# A helical minibinder against a ferritin-like protein

The starting design is a 75-residue minibinder that lays its first and third helices against a ferritin/DPS domain-containing protein from Nitrospirota. Every structure here is computed, and every change in binding is a model's judgment of a predicted interface, not a measurement.

The target: MKNKEIIDLLNQDLTGEIEAILIYMRNSFVTSQCKPSRTMEEIAKDEMRHAEKLSEMIVDLGGVPSMLHKELDFGQRGVKGYLKKLVSLEKGAIAMYKDHIEKIPDKKIRKLLTHILHEEEEHLEEFTELLKQM

The starting design: EELSSWEELLKEILEFFFKYAEKNGKDADEIIEAAKEFEEVYKEVKENPDDPEASAKLIKILFKLLLLIIEARRQ

Co-folded model of the target and the binder:
């Protein structure tokens, strides 16, 4: 796998992280219930750390971190709708990271993505537990 | 063509978060300065789209801005 192909996969990961950060932040700010709002906010901070590490890796490979973003979809109005959206985003991220870990041969990169994957699995569990309490 | 400009996104972020962060002038000043820094670096990125360091710097400034907004909301 060529560096250009690896950079493209990492930029897909980065784009997804930026999307998640913005959605989690906005949904946190419109959610009046303290626990879900705080959880979304704290998890957005985790995603910022993921994005910074991905950006650094892309630069190290000689690529340009992507500032592309998709049109943001916040989910259905209300905390339950927001949590369902966030669960969906975490599931998508998990599938994406698993796919990229399998494709990318570089062990340093696989180690980073595996660490991120484990944190996304924790995020999915947190959002899912909150959704059960709704 | 296929991208919303980051200026439009930044404007929406600031308008949205300021409605929730009704804070003293100190918090607002730091957020305004970070937003100005974001705009300056975003201009640099647009003029130098193949510069990895400029793009990485822009991402860091975005997160600095978001973290300042989070802190302002909690106060």
């Amino acid at each position: 796998m060529k560096n250009k192909e690896i950079i493209d996969l990492l930029n897909q990961d980065l784009t997804g992280e930026i999307e998640a950060i913005l959605i989690y932040m906005r949904n946190s700010f419109v959610t009046s219930q303290c626990k879900p709002s705080r959880t979304m906010e704290e998890i957005a901070k985790d995603e910022m750390r993921h994005a910074e590490k991905l950006s650094e890796m892309i630069v190290d490979l000689g690529g340009v971190p992507s500032m592309l973003h998709k049109e943001l979809d916040f989910g259905q109005r209300g905390v339950k709708g927001y949590l369902k959206k966030l669960v969906s985003l975490e599931k998508g991220a998990i599938a994406m990271y698993k796919d990229h870990i399998e494709k990318i041969p570089d062990k340093k990169i696989r180690k980073l993505l595996t660490h991120i994957l484990h944190e996304e699995e924790e995020h999915l569990e947190e959002f899912t537990e909150l959704l059960k309490q709704m | 063509e296929e991208l919303s400009s980051w200026e439009e996104l930044l404007k929406e972020i600031l308008e949205f978060f300021f409605k929730y962060a009704e804070k003293n002038g100190k918090d607002a000043d730091e957020i305004i300065e970070a937003a100005k820094e974001f705009e300056e670096v975003y201009k640099e990125v647009k003029e130098n789209p193949d510069d990895p360091e400029a793009s990485a710097k822009l991402i860091k400034i975005l997160f600095k801005l978001l973290l300042l907004i989070i802190e302002a909301r909690r106060q």

Binder helix 1 runs from the target's loop around Met67 to its Phe29. Helix 3 crosses a largely hydrophobic surface from target Val59 to Met25, and the tail brings Arg73 and Arg74 to target Glu41. Each mutant is made from the working design, the best so far, and compared with it.

## The flanks of the interface

Binder Asp51 only grazes target Val64, while Arg73 hydrogen-bonds to target Ser28 and Ser37, rests on Phe29 and forms a salt bridge with Glu41. Would phenylalanine in place of both be a step backward? Yes, predicted binding worsens sharply. Phe51 finds no steady partner, and Phe73 keeps only Phe29. A ring offers neither charge nor hydrogen-bond donors, which probably matters at this polar site.

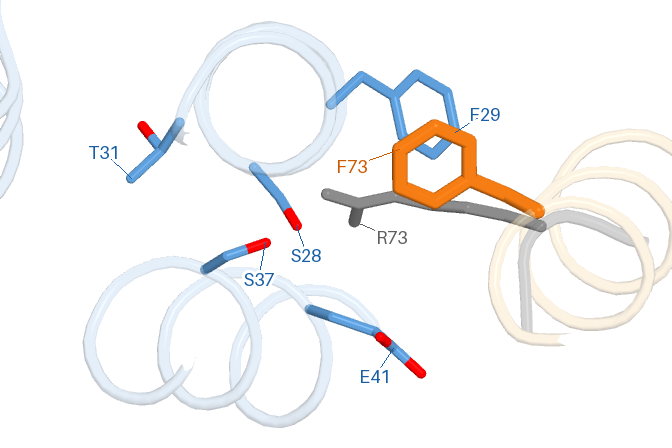
Phenylalanine in place of Arg73, with the old side chain gray, the new one orange, and target residues including Ser28, Phe29, Ser37 and Glu41 blue. These views use one predicted model apiece and draw its polar contacts as dashes; a bond that most other predictions lack is treated as absent in the text.

Would a mutant with arginine in place of Ile13, which skims target Leu22, and tyrosine in place of Ile59, which meets Leu14 and Met67, outcompete the working design? Plausibly not; the model has them evenly matched. Tyr59 adds target Ile18, Pro65 and a hydrogen bond to the Ser66 backbone. Arg13 reaches target Leu72 and Phe74 but nears Arg26, so repulsion may offset the gains. Neither mutation is kept.

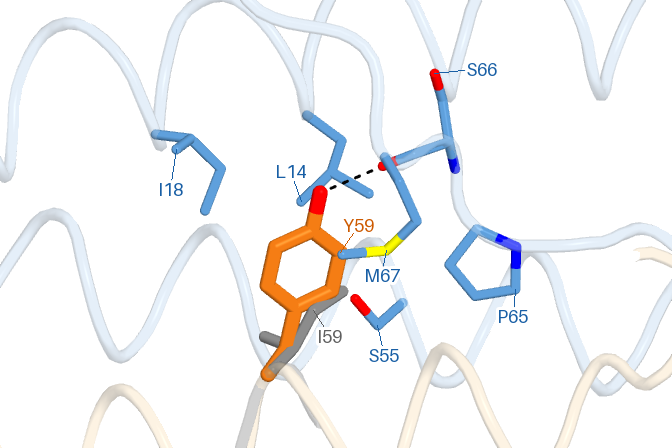
Tyrosine in place of Ile59, with target Leu14, Ile18, Pro65, Ser66 and Met67.

Binder Tyr20 leans on target Phe29, and binder Ser55 on Pro65. Does phenylalanine in place of Tyr20, with leucine in place of Ser55, compromise binding? Yes, severely, by prediction. Both new residues keep the old partners, so the contacts leave the drop largely unexplained.

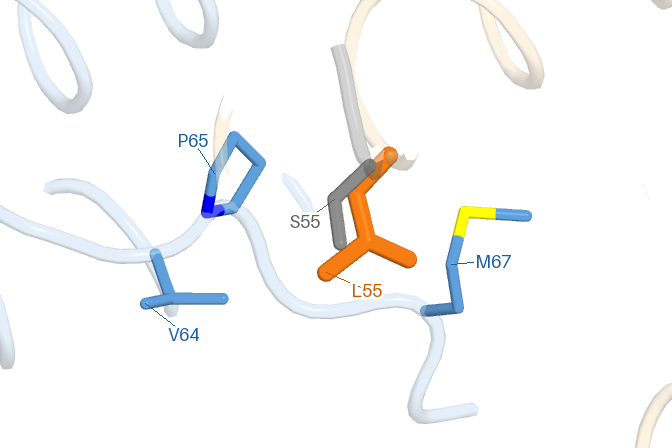
Leucine in place of binder Ser55, with target Val64, Pro65 and Met67.

Leu3 and Asp51 merely brush target Leu68 and Val64, respectively. Is histidine in place of Leu3, with leucine in place of Asp51, a step backward? Yes, computed binding worsens. Neither gains a contact, and binder Tyr20 leaves target Phe29. Asp51 may help cap the start of helix 3, a job that neither leucine nor phenylalanine does well.

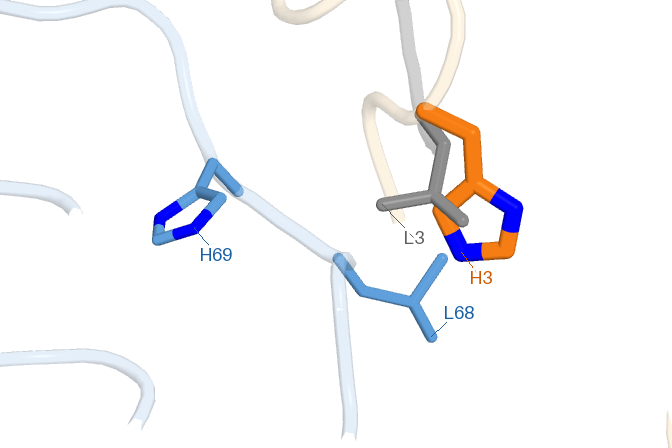
Histidine in place of Leu3, with target Leu68 and His69.

Ser4 makes a backbone hydrogen bond to target His69, and Ile70 touches Met25, Glu41 and Lys45. Would glycine in place of Ser4 and alanine in place of Ile70 outcompete the working design? Plausibly not; they are predicted to be about level. Gly4 loses its contact and Ala70 retains only Glu41, so the lost interactions seem to contribute little. The working design stays.

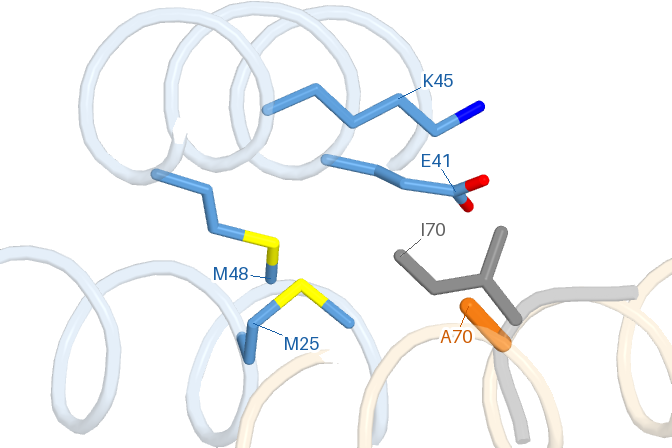
Alanine in place of Ile70, with target Met25, Glu41, Lys45 and Met48.

## Helix 3 and the tail

Pro52 nestles against target Val59, Gly63 and Val64, and Phe63 against Ile21, Met48, Ala51 and Glu52. Does phenylalanine in place of Pro52, with tyrosine in place of Phe63, compromise binding? Yes, the predicted loss is large. Phe52 misses Gly63, and Tyr63 holds only Met48. Perhaps the mostly nonpolar pocket has no room for a hydroxyl, though either mutation could be responsible.

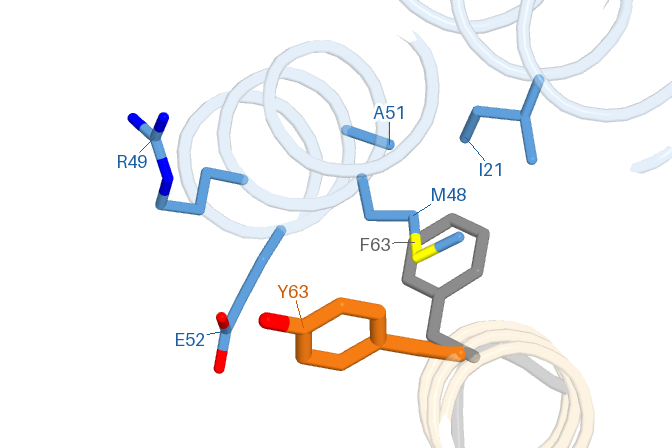
Tyrosine in place of Phe63, with target Ile21, Met48, Ala51 and Glu52.

Glu1 has no steady partner, while Arg74 forms salt bridges with target Glu41 and Glu42 but sits near the positive Arg38 and Lys45. Would asparagine in place of Glu1 and histidine in place of Arg74 be a step backward? No, a predicted step forward, and both enter the working design. Asn1 stays free, while His74 hydrogen-bonds to Arg38 and Glu41. A mostly neutral side chain can suit such mixed charges, but the gain cannot be assigned to it alone.

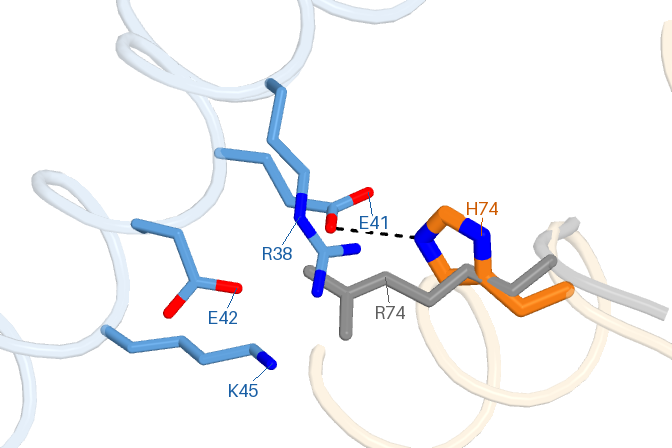
Histidine in place of Arg74, with target Arg38, Glu41, Glu42 and Lys45.

Trp6 touches target Ile18, Met67 and His69 and hydrogen-bonds to the Met67 backbone; Leu66 lies on Leu22, Met25 and Met48. Would glutamine in place of Trp6 and alanine in place of Leu66 outcompete the working design? No, this mutant is expected to lose heavily. Gln6 reaches only Leu68, and Ala66 lets go of Leu22. Both mutations remove hydrophobic bulk, so either might be the cause.

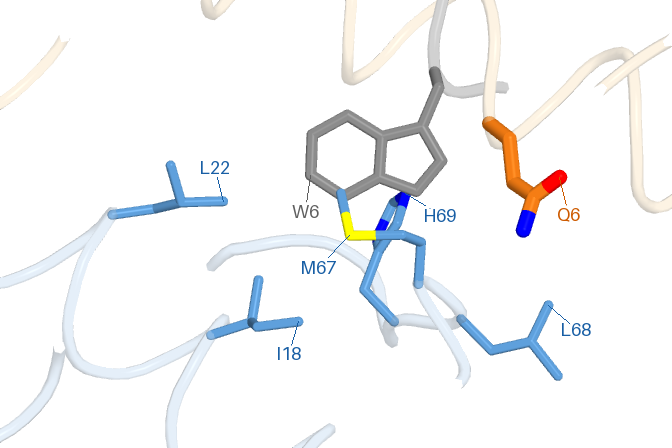
Glutamine in place of Trp6, with target Ile18, Met67, Leu68 and His69.

Does methionine in place of that same Leu66, with phenylalanine in place of Arg73 and its bonds to target Ser28, Ser37 and Glu41, compromise binding? Yes, greatly, in the model. Met66 misses target Leu22, and Phe73 again keeps only Phe29. Two large losses now share Phe73, which suggests that the arginine's polar network matters.

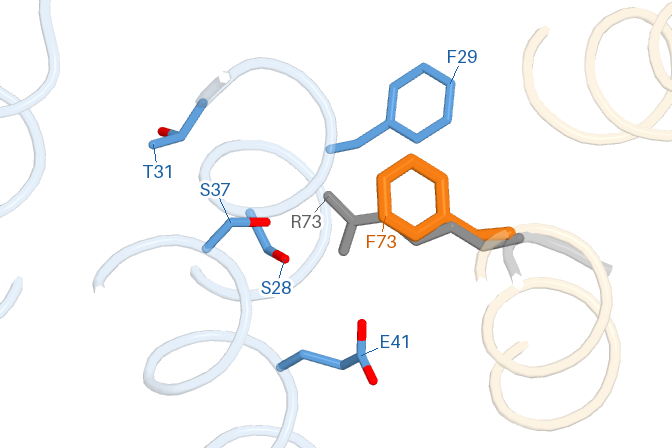
Phenylalanine in place of Arg73, with target Ser28, Phe29, Ser37 and Glu41.

Leu58 rests on target Met67, and Phe63 fills the pocket by Ile21 and Ala51. Would valine in place of Leu58 and tryptophan in place of Phe63 be a step backward? Yes, a long one for predicted binding. Val58 keeps Met67, but Trp63 touches only Met48 and Glu52. Like tyrosine, it may be too large to settle in.

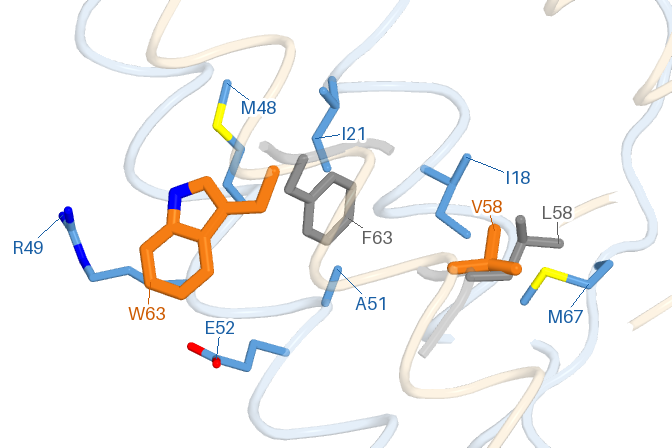
Tryptophan in place of Phe63 and valine in place of Leu58, with target Ile21, Met48, Ala51, Glu52 and Met67.

## Around the target's long loop

Trp6 still sits against target Ile18, Met67 and His69, and His74 bonds to Arg38 and Glu41. Would glutamine in place of Trp6, with arginine in place of His74, outcompete the working design? Yes, the model suggests it would, and both are carried forward. Gln6 touches Leu68, Arg74 regains its salt bridges, and binder Ile13, Phe17 and Leu62 pick up contacts. Tryptophan is evidently dispensable, which points to Ala66 in the earlier loss. Position 74 has now changed both ways in improved mutants, so neither residue is clearly preferable.

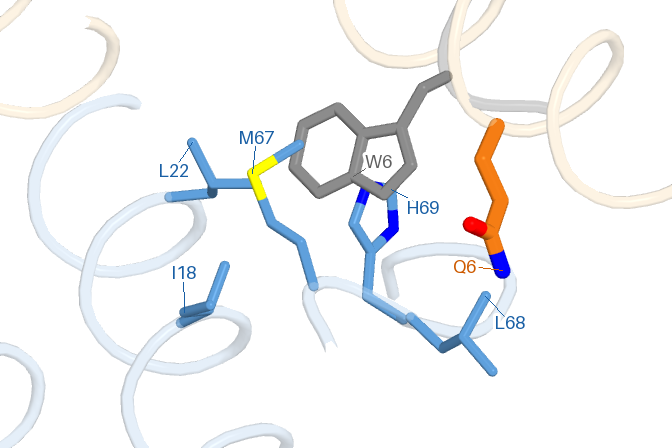
Glutamine in place of Trp6, with target Ile18, Met67, Leu68 and His69.

Pro52 meets target Val59, Gly63 and Val64, whereas binder Glu71 has no steady partner. Does leucine in place of Pro52, with aspartate in place of Glu71, compromise binding? Yes, predicted binding weakens. Leu52 trades Val59 for Gly62, Asp71 stays free, and binder Ser55 loses target Pro65. The longer leucine may shift the start of helix 3, though aspartate is also a poorer helix former.

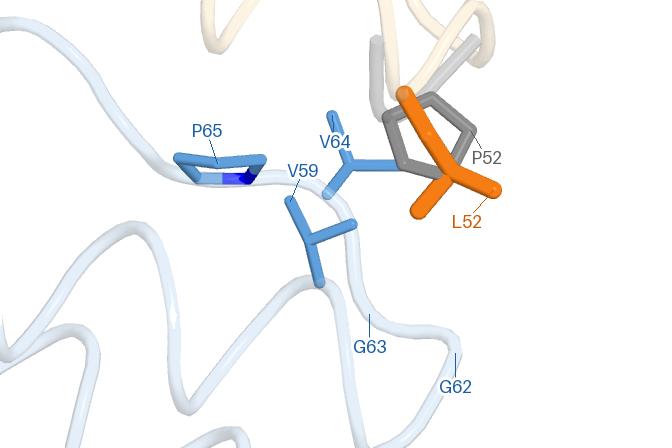
Leucine in place of Pro52, with target Val59, Gly62, Gly63, Val64 and Pro65.

What about tryptophan in place of that proline, with isoleucine in place of Leu67, which touches target Lys45 and Met48: a step backward? Yes, computed binding falls steeply. Ile67 keeps both partners, while Trp52 loses target Gly63, as phenylalanine did. This turn seems to prefer a compact proline.

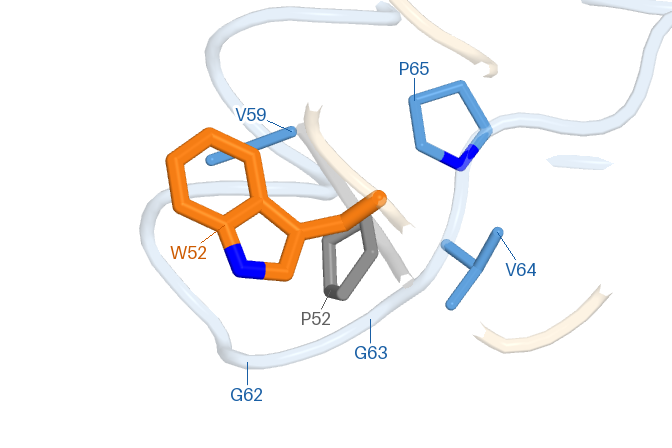
Tryptophan in place of Pro52, with target Val59, Gly63 and Val64.

## The hydrophobic middle

Phe17 lies against target Met25, Arg26 and Phe29, and Leu62 against Met67. Would tyrosine in place of Phe17 and isoleucine in place of Leu62 outcompete the working design? No, the prediction puts them far behind. Tyr17 has no steady contact, and Ile62 scarcely reaches Met67. An added hydroxyl and a shifted branch each appear to spoil a close fit.

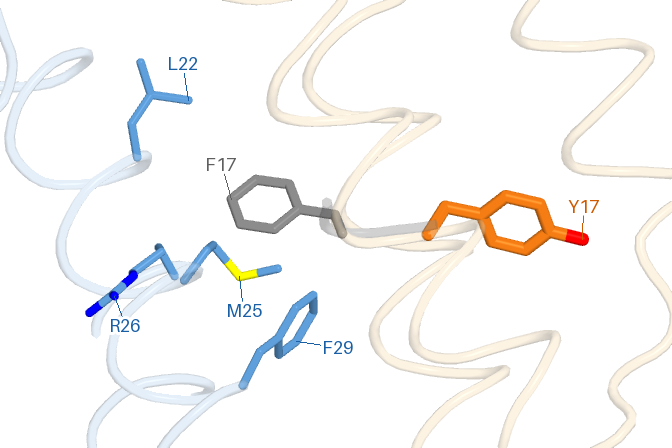
Tyrosine in place of Phe17, with target Leu22, Met25, Arg26 and Phe29.

Ala56 sits just short of target Ser55, Val59 and Pro65, and Leu58 covers Met67. Does methionine in place of Ala56, with glycine in place of Leu58, compromise binding? Yes, modelled binding declines. Met56 reaches target Ser55 and Glu56, but Gly58 and binder Leu62 fall away from Met67. Glycine removes a side chain and tends to loosen helices, which may outweigh the new contacts.

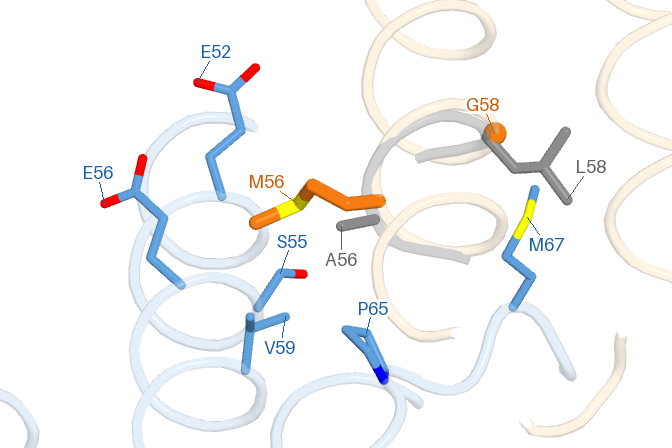
Methionine in place of Ala56 and glycine in place of Leu58, with target Ser55, Glu56, Val59 and Met67.

Would leucine in place of both that loosely placed Ala56 and Phe63, now on target Ile21, Met48 and Ala51, be a step backward? No, predicted binding improves, and both join the working design. Leu56 engages target Ser55, Glu56 and Val59, Leu63 meets Met48, Ala51 and Glu52, and binder Lys60 reaches target Glu56. Filling one gap while trimming a bulky neighbor may seat the helix better.

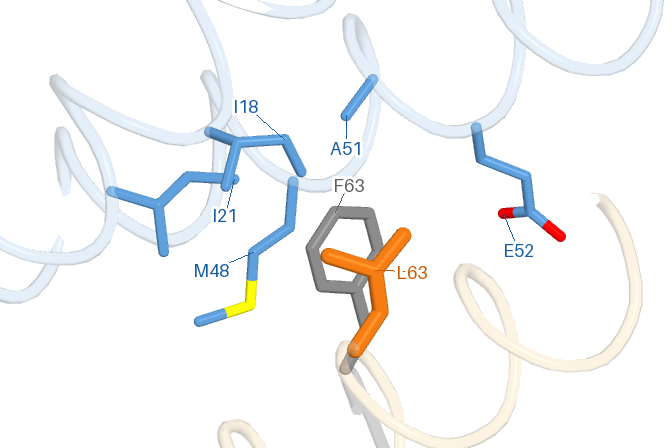
Leucine in place of Phe63, with target Ile21, Met48, Ala51 and Glu52.

Pro52 still touches target Val59, Gly63 and Val64, and Leu66 touches Leu22 and Met25. Would leucine in place of Pro52 and alanine in place of Leu66 outcompete the working design? No, a heavy loss is predicted. Leu52 again swaps Val59 for Gly62, and Ala66 touches Met25 and Met48 but not Leu22. Every replacement of Leu66 gives up Leu22, so that contact probably matters.

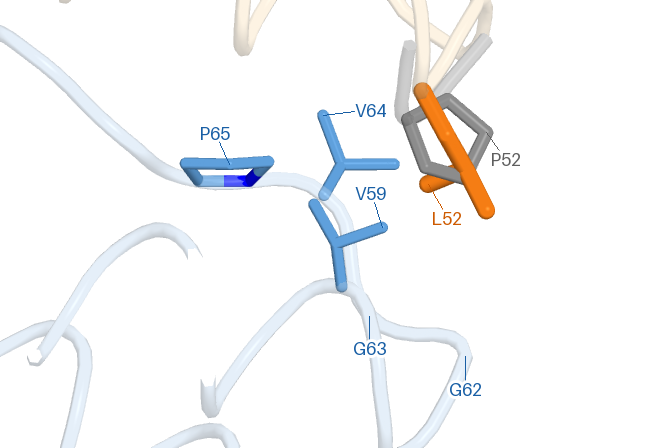
Leucine in place of Pro52, with target Val59, Gly62, Gly63 and Val64.

## What the target wants

The best design carries Asn1, Gln6, Leu56 and Leu63, with Arg74 restored. It has a confidently modelled interface and is predicted to bind far better than the start.

Its sequence: NELSSQEELLKEILEFFFKYAEKNGKDADEIIEAAKEFEEVYKEVKENPDDPEASLKLIKILLKLLLLIIEARRQ

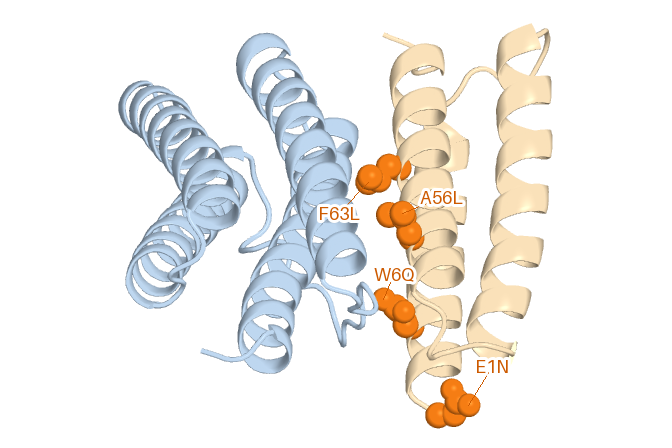
The final complex, with the target pale blue, the binder pale orange and the side chains that differ from the start as orange spheres.

Since the mutations come in pairs, each preference is an inference. The predictions favor a hydrophobic stripe on binder helix 3: Leu56 by target Val59, Leu58 and Leu62 on Met67, Leu63 by Met48 and Ala51, and Leu66 on Leu22 and Met25. Compact Pro52 suits the target's Gly63 turn, and binder Phe17 suits the patch at Met25 and Phe29. Polar support comes from binder Arg73, bonded to target Ser28, Ser37 and Glu41, and from a salt bridge between binder Lys60 and target Glu56. Binder positions 6, 70 and 74 look more tolerant.

The predictions argue against bulk at binder position 52, rings larger than phenylalanine at 17 or 63, shortening Leu58 or Leu66, and trading Asp51 or Arg73 for a hydrophobic residue.